# A nanobody against a helix-turn-helix protein

A lone lysine stands out among the mostly small and nonpolar residues at this site on a helix-turn-helix DNA-binding domain protein. The binder facing it is a nanobody. All structures and binding outcomes here come from computation, not experiment.

Target: MSEHHYSLTNRDLGRRLQQLRMAAGMSAETLSGAASPLLDGAPEVRQGFLNRVGLARIEGARRVLKYSEAVAIAKVLDIPVTAFTSDAAADAAAEVLARRHQEAS

Starting nanobody: QVQLVESGGGLVQAGGSLRLSCAASGFTVAGKYLAWYRQAPGKEREWVAAIIGSGDETKYADSVKGRFTISRDNAKNTVYLQMNSLKPEDTAVYYCYVVLYDPYWGQGTQVTVSA

Numbering runs sequentially along each chain, without an antibody scheme. Each round makes substitutions in the parent sequence, the best design up to that point.

## The helical patch and its edges

Scoring of Tyr33Phe/Tyr97Leu against the target places it far below the parent sequence. In the parent, Tyr33 of CDR1 hydrogen-bonds to the backbone of target Ala34 and rests against target Ala34, Leu38 and Val76, while Tyr97 of CDR3 only grazes target Thr30 and Ala34. Both hydroxyls are lost, and the variant cannot be placed reliably.

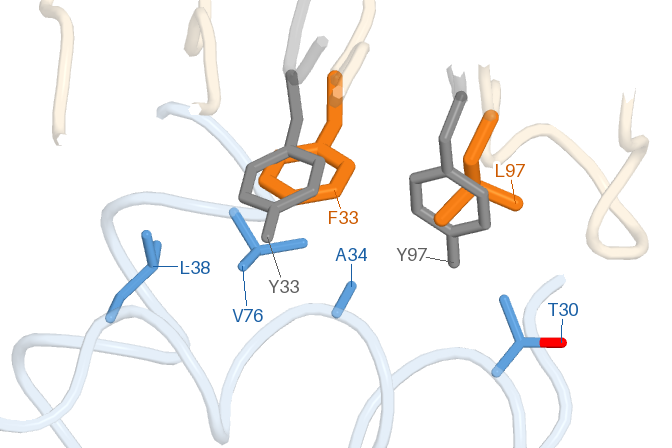
Tyr33Phe/Tyr97Leu near target Thr30, Ala34, Leu38 and Val76, with old side chains gray, new ones orange and target residues blue. These views use one predicted model apiece and draw its polar contacts as dashes; the text goes by what most predictions agree on, which may be fewer bonds.

The Gly53Tyr variant is predicted to bind much less strongly than the parent. Gly53 in CDR2 just reaches target Asp78, and with tyrosine there no convincing complex emerges. The ring may be too bulky for this spot.

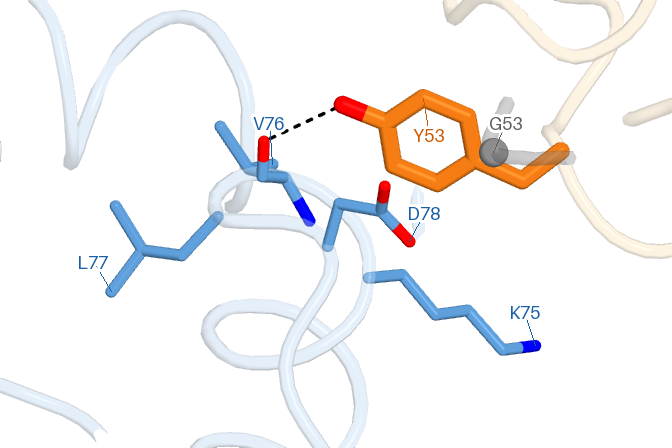
Gly53Tyr beside target Lys75, Val76, Leu77 and Asp78.

The computed effect of Tyr97Val/Val99Phe on binding is a reduction. Val97 loses the tyrosine's faint contacts, and CDR3 position 99 trades valine's packing on target Met26 for phenylalanine's on target Ala34. Either change could be responsible.

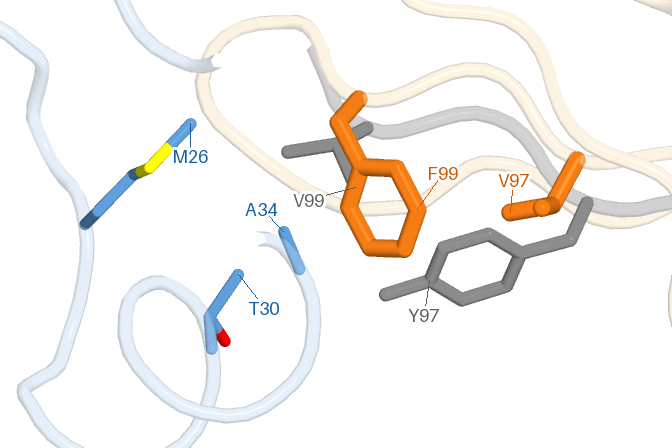
Tyr97Val/Val99Phe with target Met26, Thr30 and Ala34.

Glu57Leu also scores below the parent. Glu57 in CDR2 both lies against target Lys75 and forms a salt bridge with it. Leucine keeps the packing but cannot pair with the charge, which probably explains the drop. Binder Tyr101 also loses contact with target Ala104.

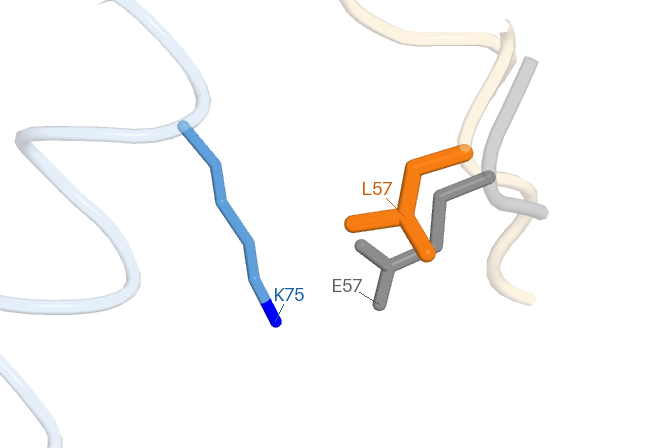
Glu57Leu opposite target Lys75.

For Ser54Glu/Tyr101Phe, modelled binding is far weaker than the parent's. Ser54 in CDR2 has no persistent contact, whereas Tyr101 in CDR3 leans on target His101 and Ala104. The variant has no dependable binding mode, so the cost of the added charge cannot be separated from that of the missing hydroxyl.

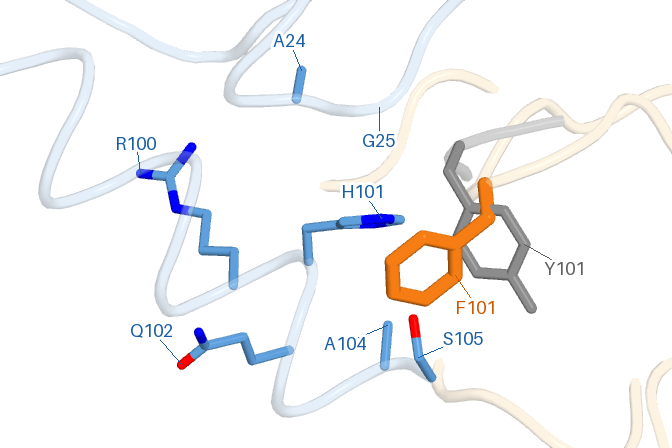
Tyr101Phe, overlaid on the earlier design's pose, near target Ala24, Gly25, His101 and Ala104.

Tyr33Gly/Ile52Met brings a large reduction in predicted binding. Glycine removes both the ring and the hydrogen bond of Tyr33, while flexible methionine replaces the branched CDR2 isoleucine that sits against target Leu38 and Lys75. Two neighbors of Leu38 change at once, and the placement becomes uncertain.

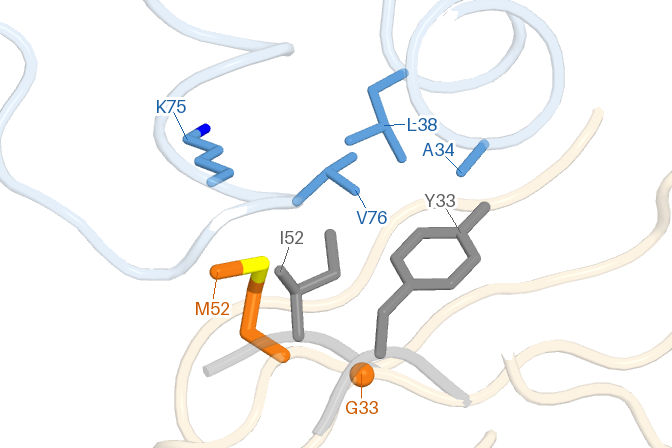
Tyr33Gly/Ile52Met, overlaid on the earlier design's pose, with target Ala34, Leu38, Lys75 and Val76.

Scoring puts Gly31Glu far beneath the parent. Gly31 in CDR1 skims target Asp78, so glutamate would bring one carboxylate near another. Repulsion, or the loss of glycine's backbone freedom, could explain why no reliable complex forms in the model.

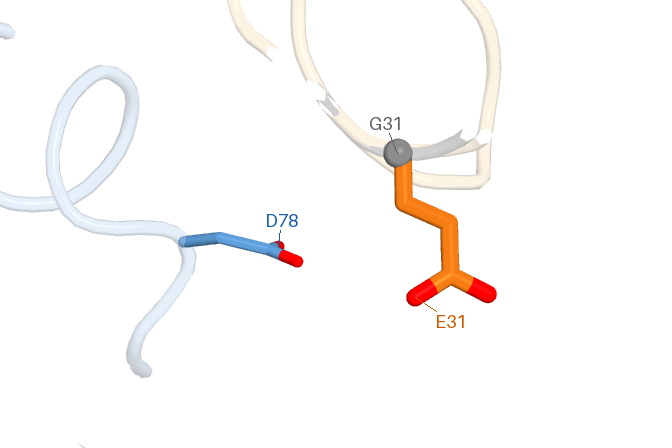
Gly31Glu, overlaid on the earlier design's pose, near target Asp78.

With Tyr33Phe alone, the nanobody is expected to bind much less strongly than the parent. Phenylalanine retains the ring that covers target Ala34, Leu38 and Val76, yet the model cannot settle on an orientation. Only the hydroxyl is missing, which suggests that its hydrogen bond to the Ala34 backbone anchors the interface. This loss could by itself account for both earlier pairs involving position 33.

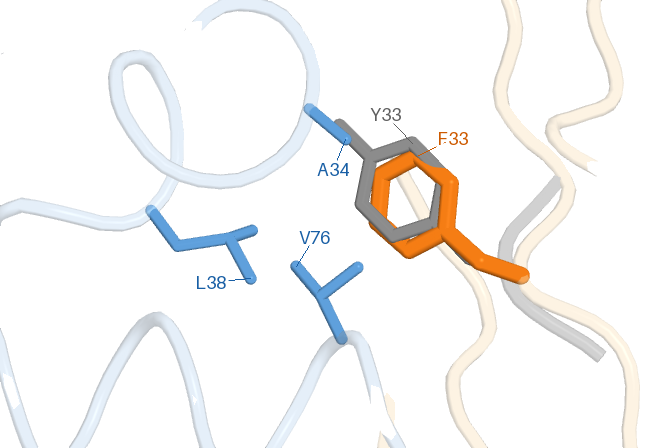
Tyr33Phe against target Ala34, Leu38 and Val76.

## CDR2 between target Leu38 and Asp78

The predicted effect of Ser54Trp is a large loss of binding. Serine has no lasting contact here, and tryptophan manages only a glancing one with target Asp78. A large hydrophobic ring seems a poor partner for this charged loop, though the contacts do not explain the size of the drop.

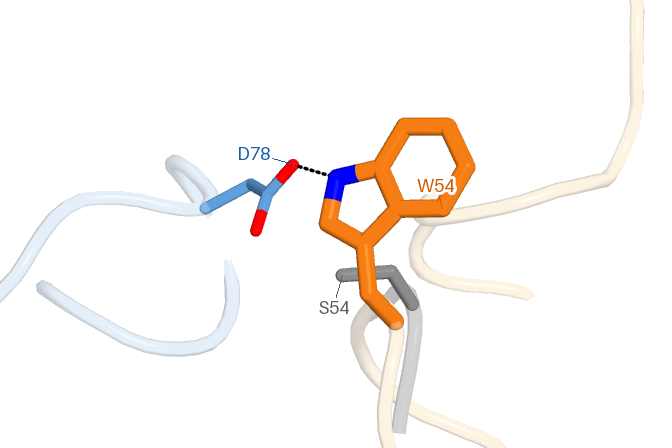
Ser54Trp near target Asp78.

Ala50Leu/Leu100Thr scores far below the parent. Ala50 in CDR2 brushes target Leu38, and Leu100 in CDR3 brushes target Met26. The variant's position is unresolved; crowding at 50 and lost hydrophobic surface at 100 are both plausible causes.

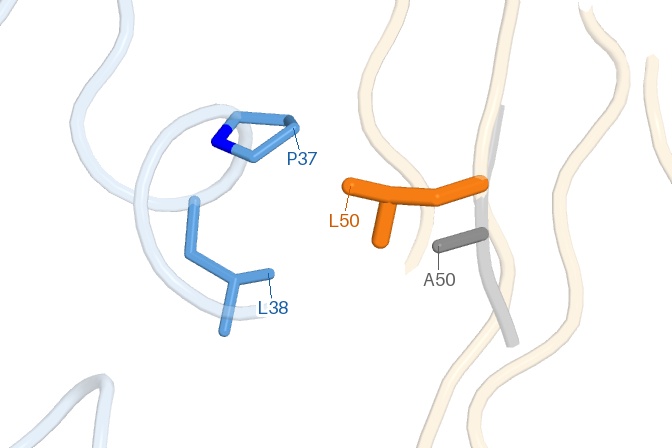
Ala50Leu beside target Pro37 and Leu38.

The Ile52Pro variant is modelled as binding far more weakly than the parent. Isoleucine spans target Leu38 and the stem of Lys75. Proline has less reach and constrains the backbone, either of which might explain why the variant finds no clear seat.

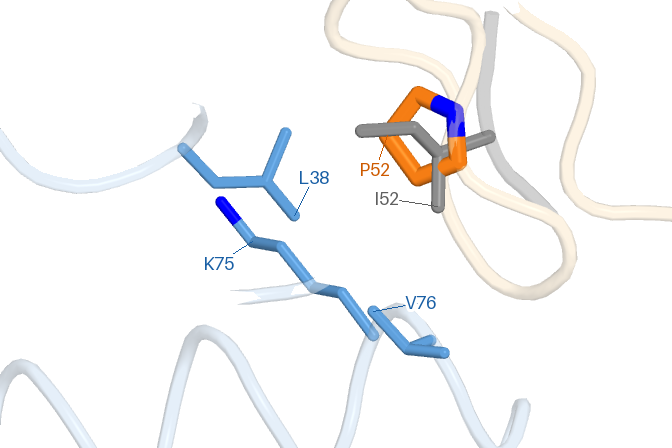
Ile52Pro, overlaid on the earlier design's pose, with target Leu38, Lys75 and Val76.

The computed effect of Gly53Asn on binding is an improvement. Where glycine hardly reaches target Asp78, asparagine packs against it, and neighboring binder Ser54 gains a hydrogen bond to the same aspartate. A modest polar side chain apparently fits where tyrosine does not, and may help position the loop. This variant becomes the parent sequence.

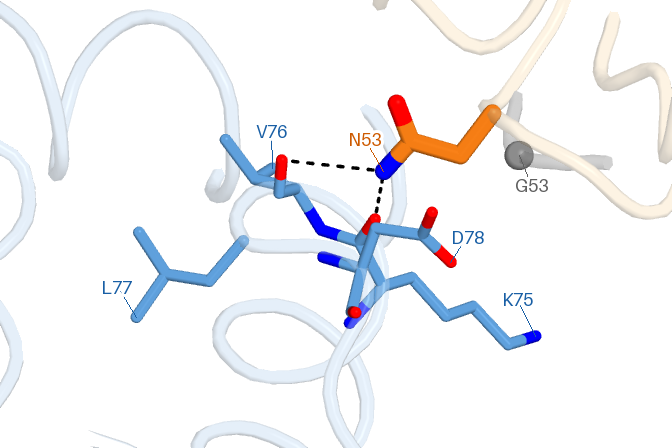
Gly53Asn beside target Lys75, Val76, Leu77 and Asp78.

## Around target Lys75 and the neighboring loop

Scoring places Glu57Asp about level with the new parent, which is retained. The shorter aspartate gives up packing against target Lys75 but keeps the salt bridge. Set beside the leucine result, this suggests that charge matters more here than side-chain length.

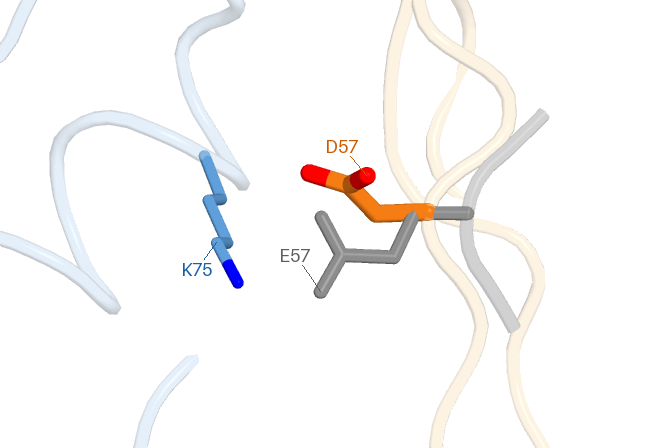
Glu57Asp opposite target Lys75.

Ile52Thr/Pro103Asp is predicted to bind much less strongly than the parent. Threonine makes the residue against target Leu38 and Lys75 smaller and more polar, while aspartate replaces the CDR3 proline resting on target Thr30. No trustworthy arrangement remains, and neither substitution can be singled out.

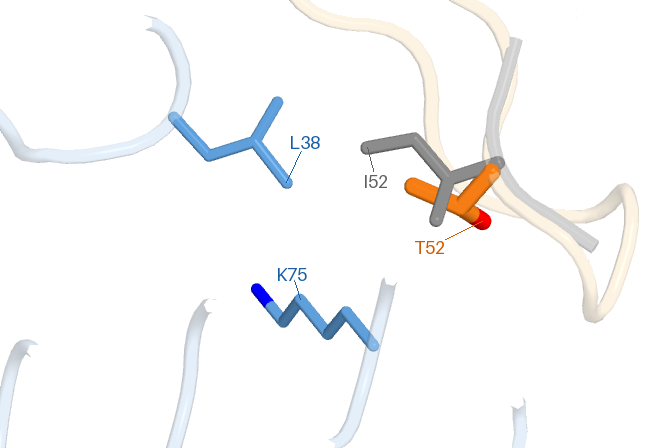
Ile52Thr, overlaid on the earlier design's pose, with target Leu38 and Lys75.

For Leu34Phe/Glu57Asp, the effect on predicted binding is an improvement. Asp57 again keeps the salt bridge to target Lys75, while binder position 34 in CDR1 makes no sustained target contact as either leucine or phenylalanine. Since Glu57Asp alone is neutral, the gain seems to need Phe34, by itself or in combination. The contacts do not explain it, although firmer packing within the nanobody is conceivable. Both substitutions join Asn53 in the parent sequence.

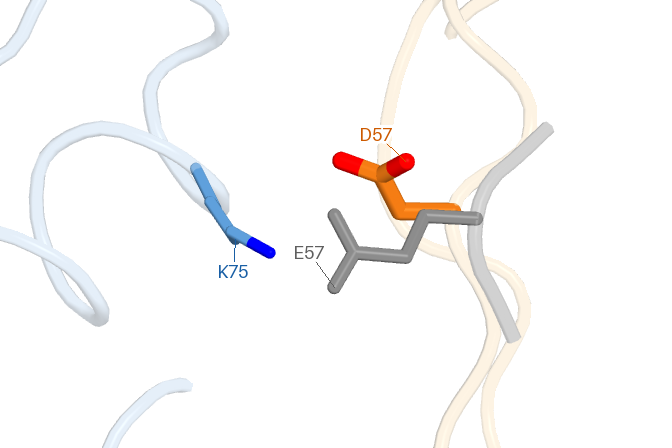
Glu57Asp and target Lys75.

Ser54Asp scores far below this parent. By now Ser54 hydrogen-bonds to target Asp78 through both its backbone and its side chain. Aspartate replaces a hydroxyl donor with a like charge, a likely reason the complex is no longer well defined.

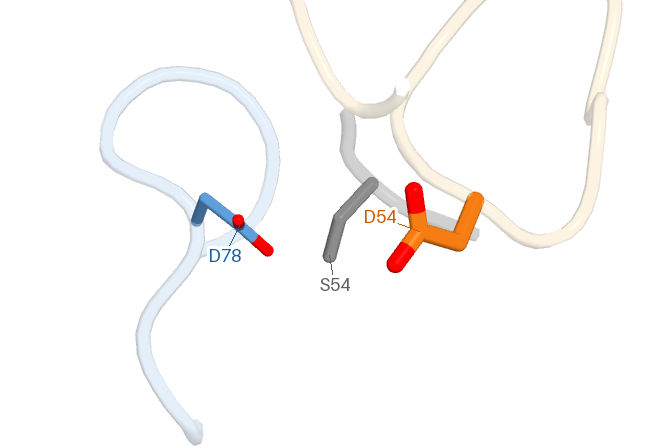
Ser54Asp near target Asp78.

The Asp57Ala/Tyr101Phe variant is expected to bind far less strongly than the parent. Alanine cannot make the salt bridge to target Lys75, and phenylalanine strips the hydroxyl from binder Tyr101, which now lies against target Gly25 and His101. The model offers no reliable placement. Both pairs containing Tyr101Phe fare poorly, but it is never tested alone.

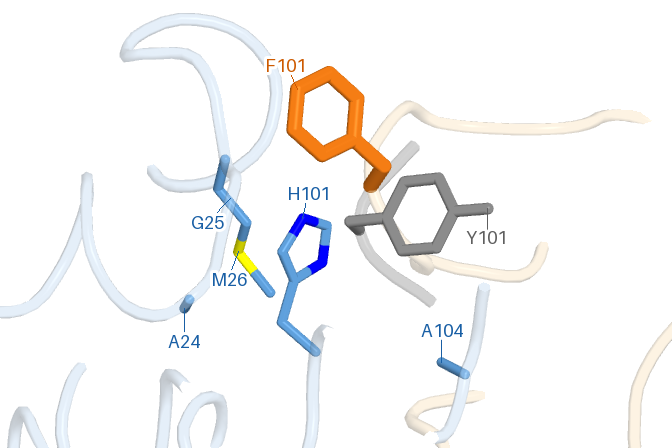
Tyr101Phe with target Ala24, Gly25, Met26, His101 and Ala104.

## The whole interface

The best design carries Leu34Phe/Gly53Asn/Glu57Asp. Its predicted binding is far better than the starting nanobody's, and its interface is modelled with confidence.

Final nanobody: QVQLVESGGGLVQAGGSLRLSCAASGFTVAGKYFAWYRQAPGKEREWVAAIINSGDDTKYADSVKGRFTISRDNAKNTVYLQMNSLKPEDTAVYYCYVVLYDPYWGQGTQVTVSA

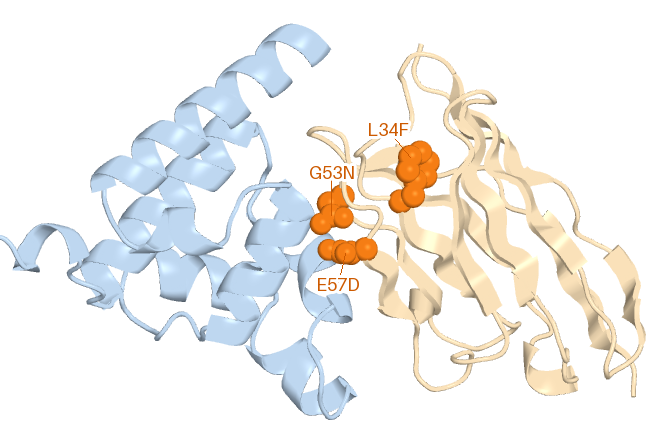
The final complex, with the target pale blue, the binder pale orange and side chains that differ from the start as orange spheres.

At the center, the predictions favor tyrosine at binder position 33, with its ring on target Ala34, Leu38 and Val76 and its hydroxyl available to the Ala34 backbone. Beside it they favor isoleucine at 52, against target Leu38 and Lys75. That lysine is best met by an acid at binder position 57, and target Asp78 by small, neutral polar residues, Asn53 and Ser54. Phenylalanine is favored at binder position 34, at least alongside Asp57.

The remaining contacts are less well tested. Binder Val99 and Pro103 cover target Thr30, with Val99 also on Met26, and binder Tyr101 meets target Gly25 and His101. Two binder residues are never substituted: framework Trp47 rests on target Pro37, and Lys59 lies against target Leu38 while forming a salt bridge with Asp40.

The predictions argue against removing the Tyr33 hydroxyl, putting proline at 52 or neutralizing 57. Near target Asp78, they disfavor acids at binder positions 31 and 54 and bulky aromatic rings at 53 and 54.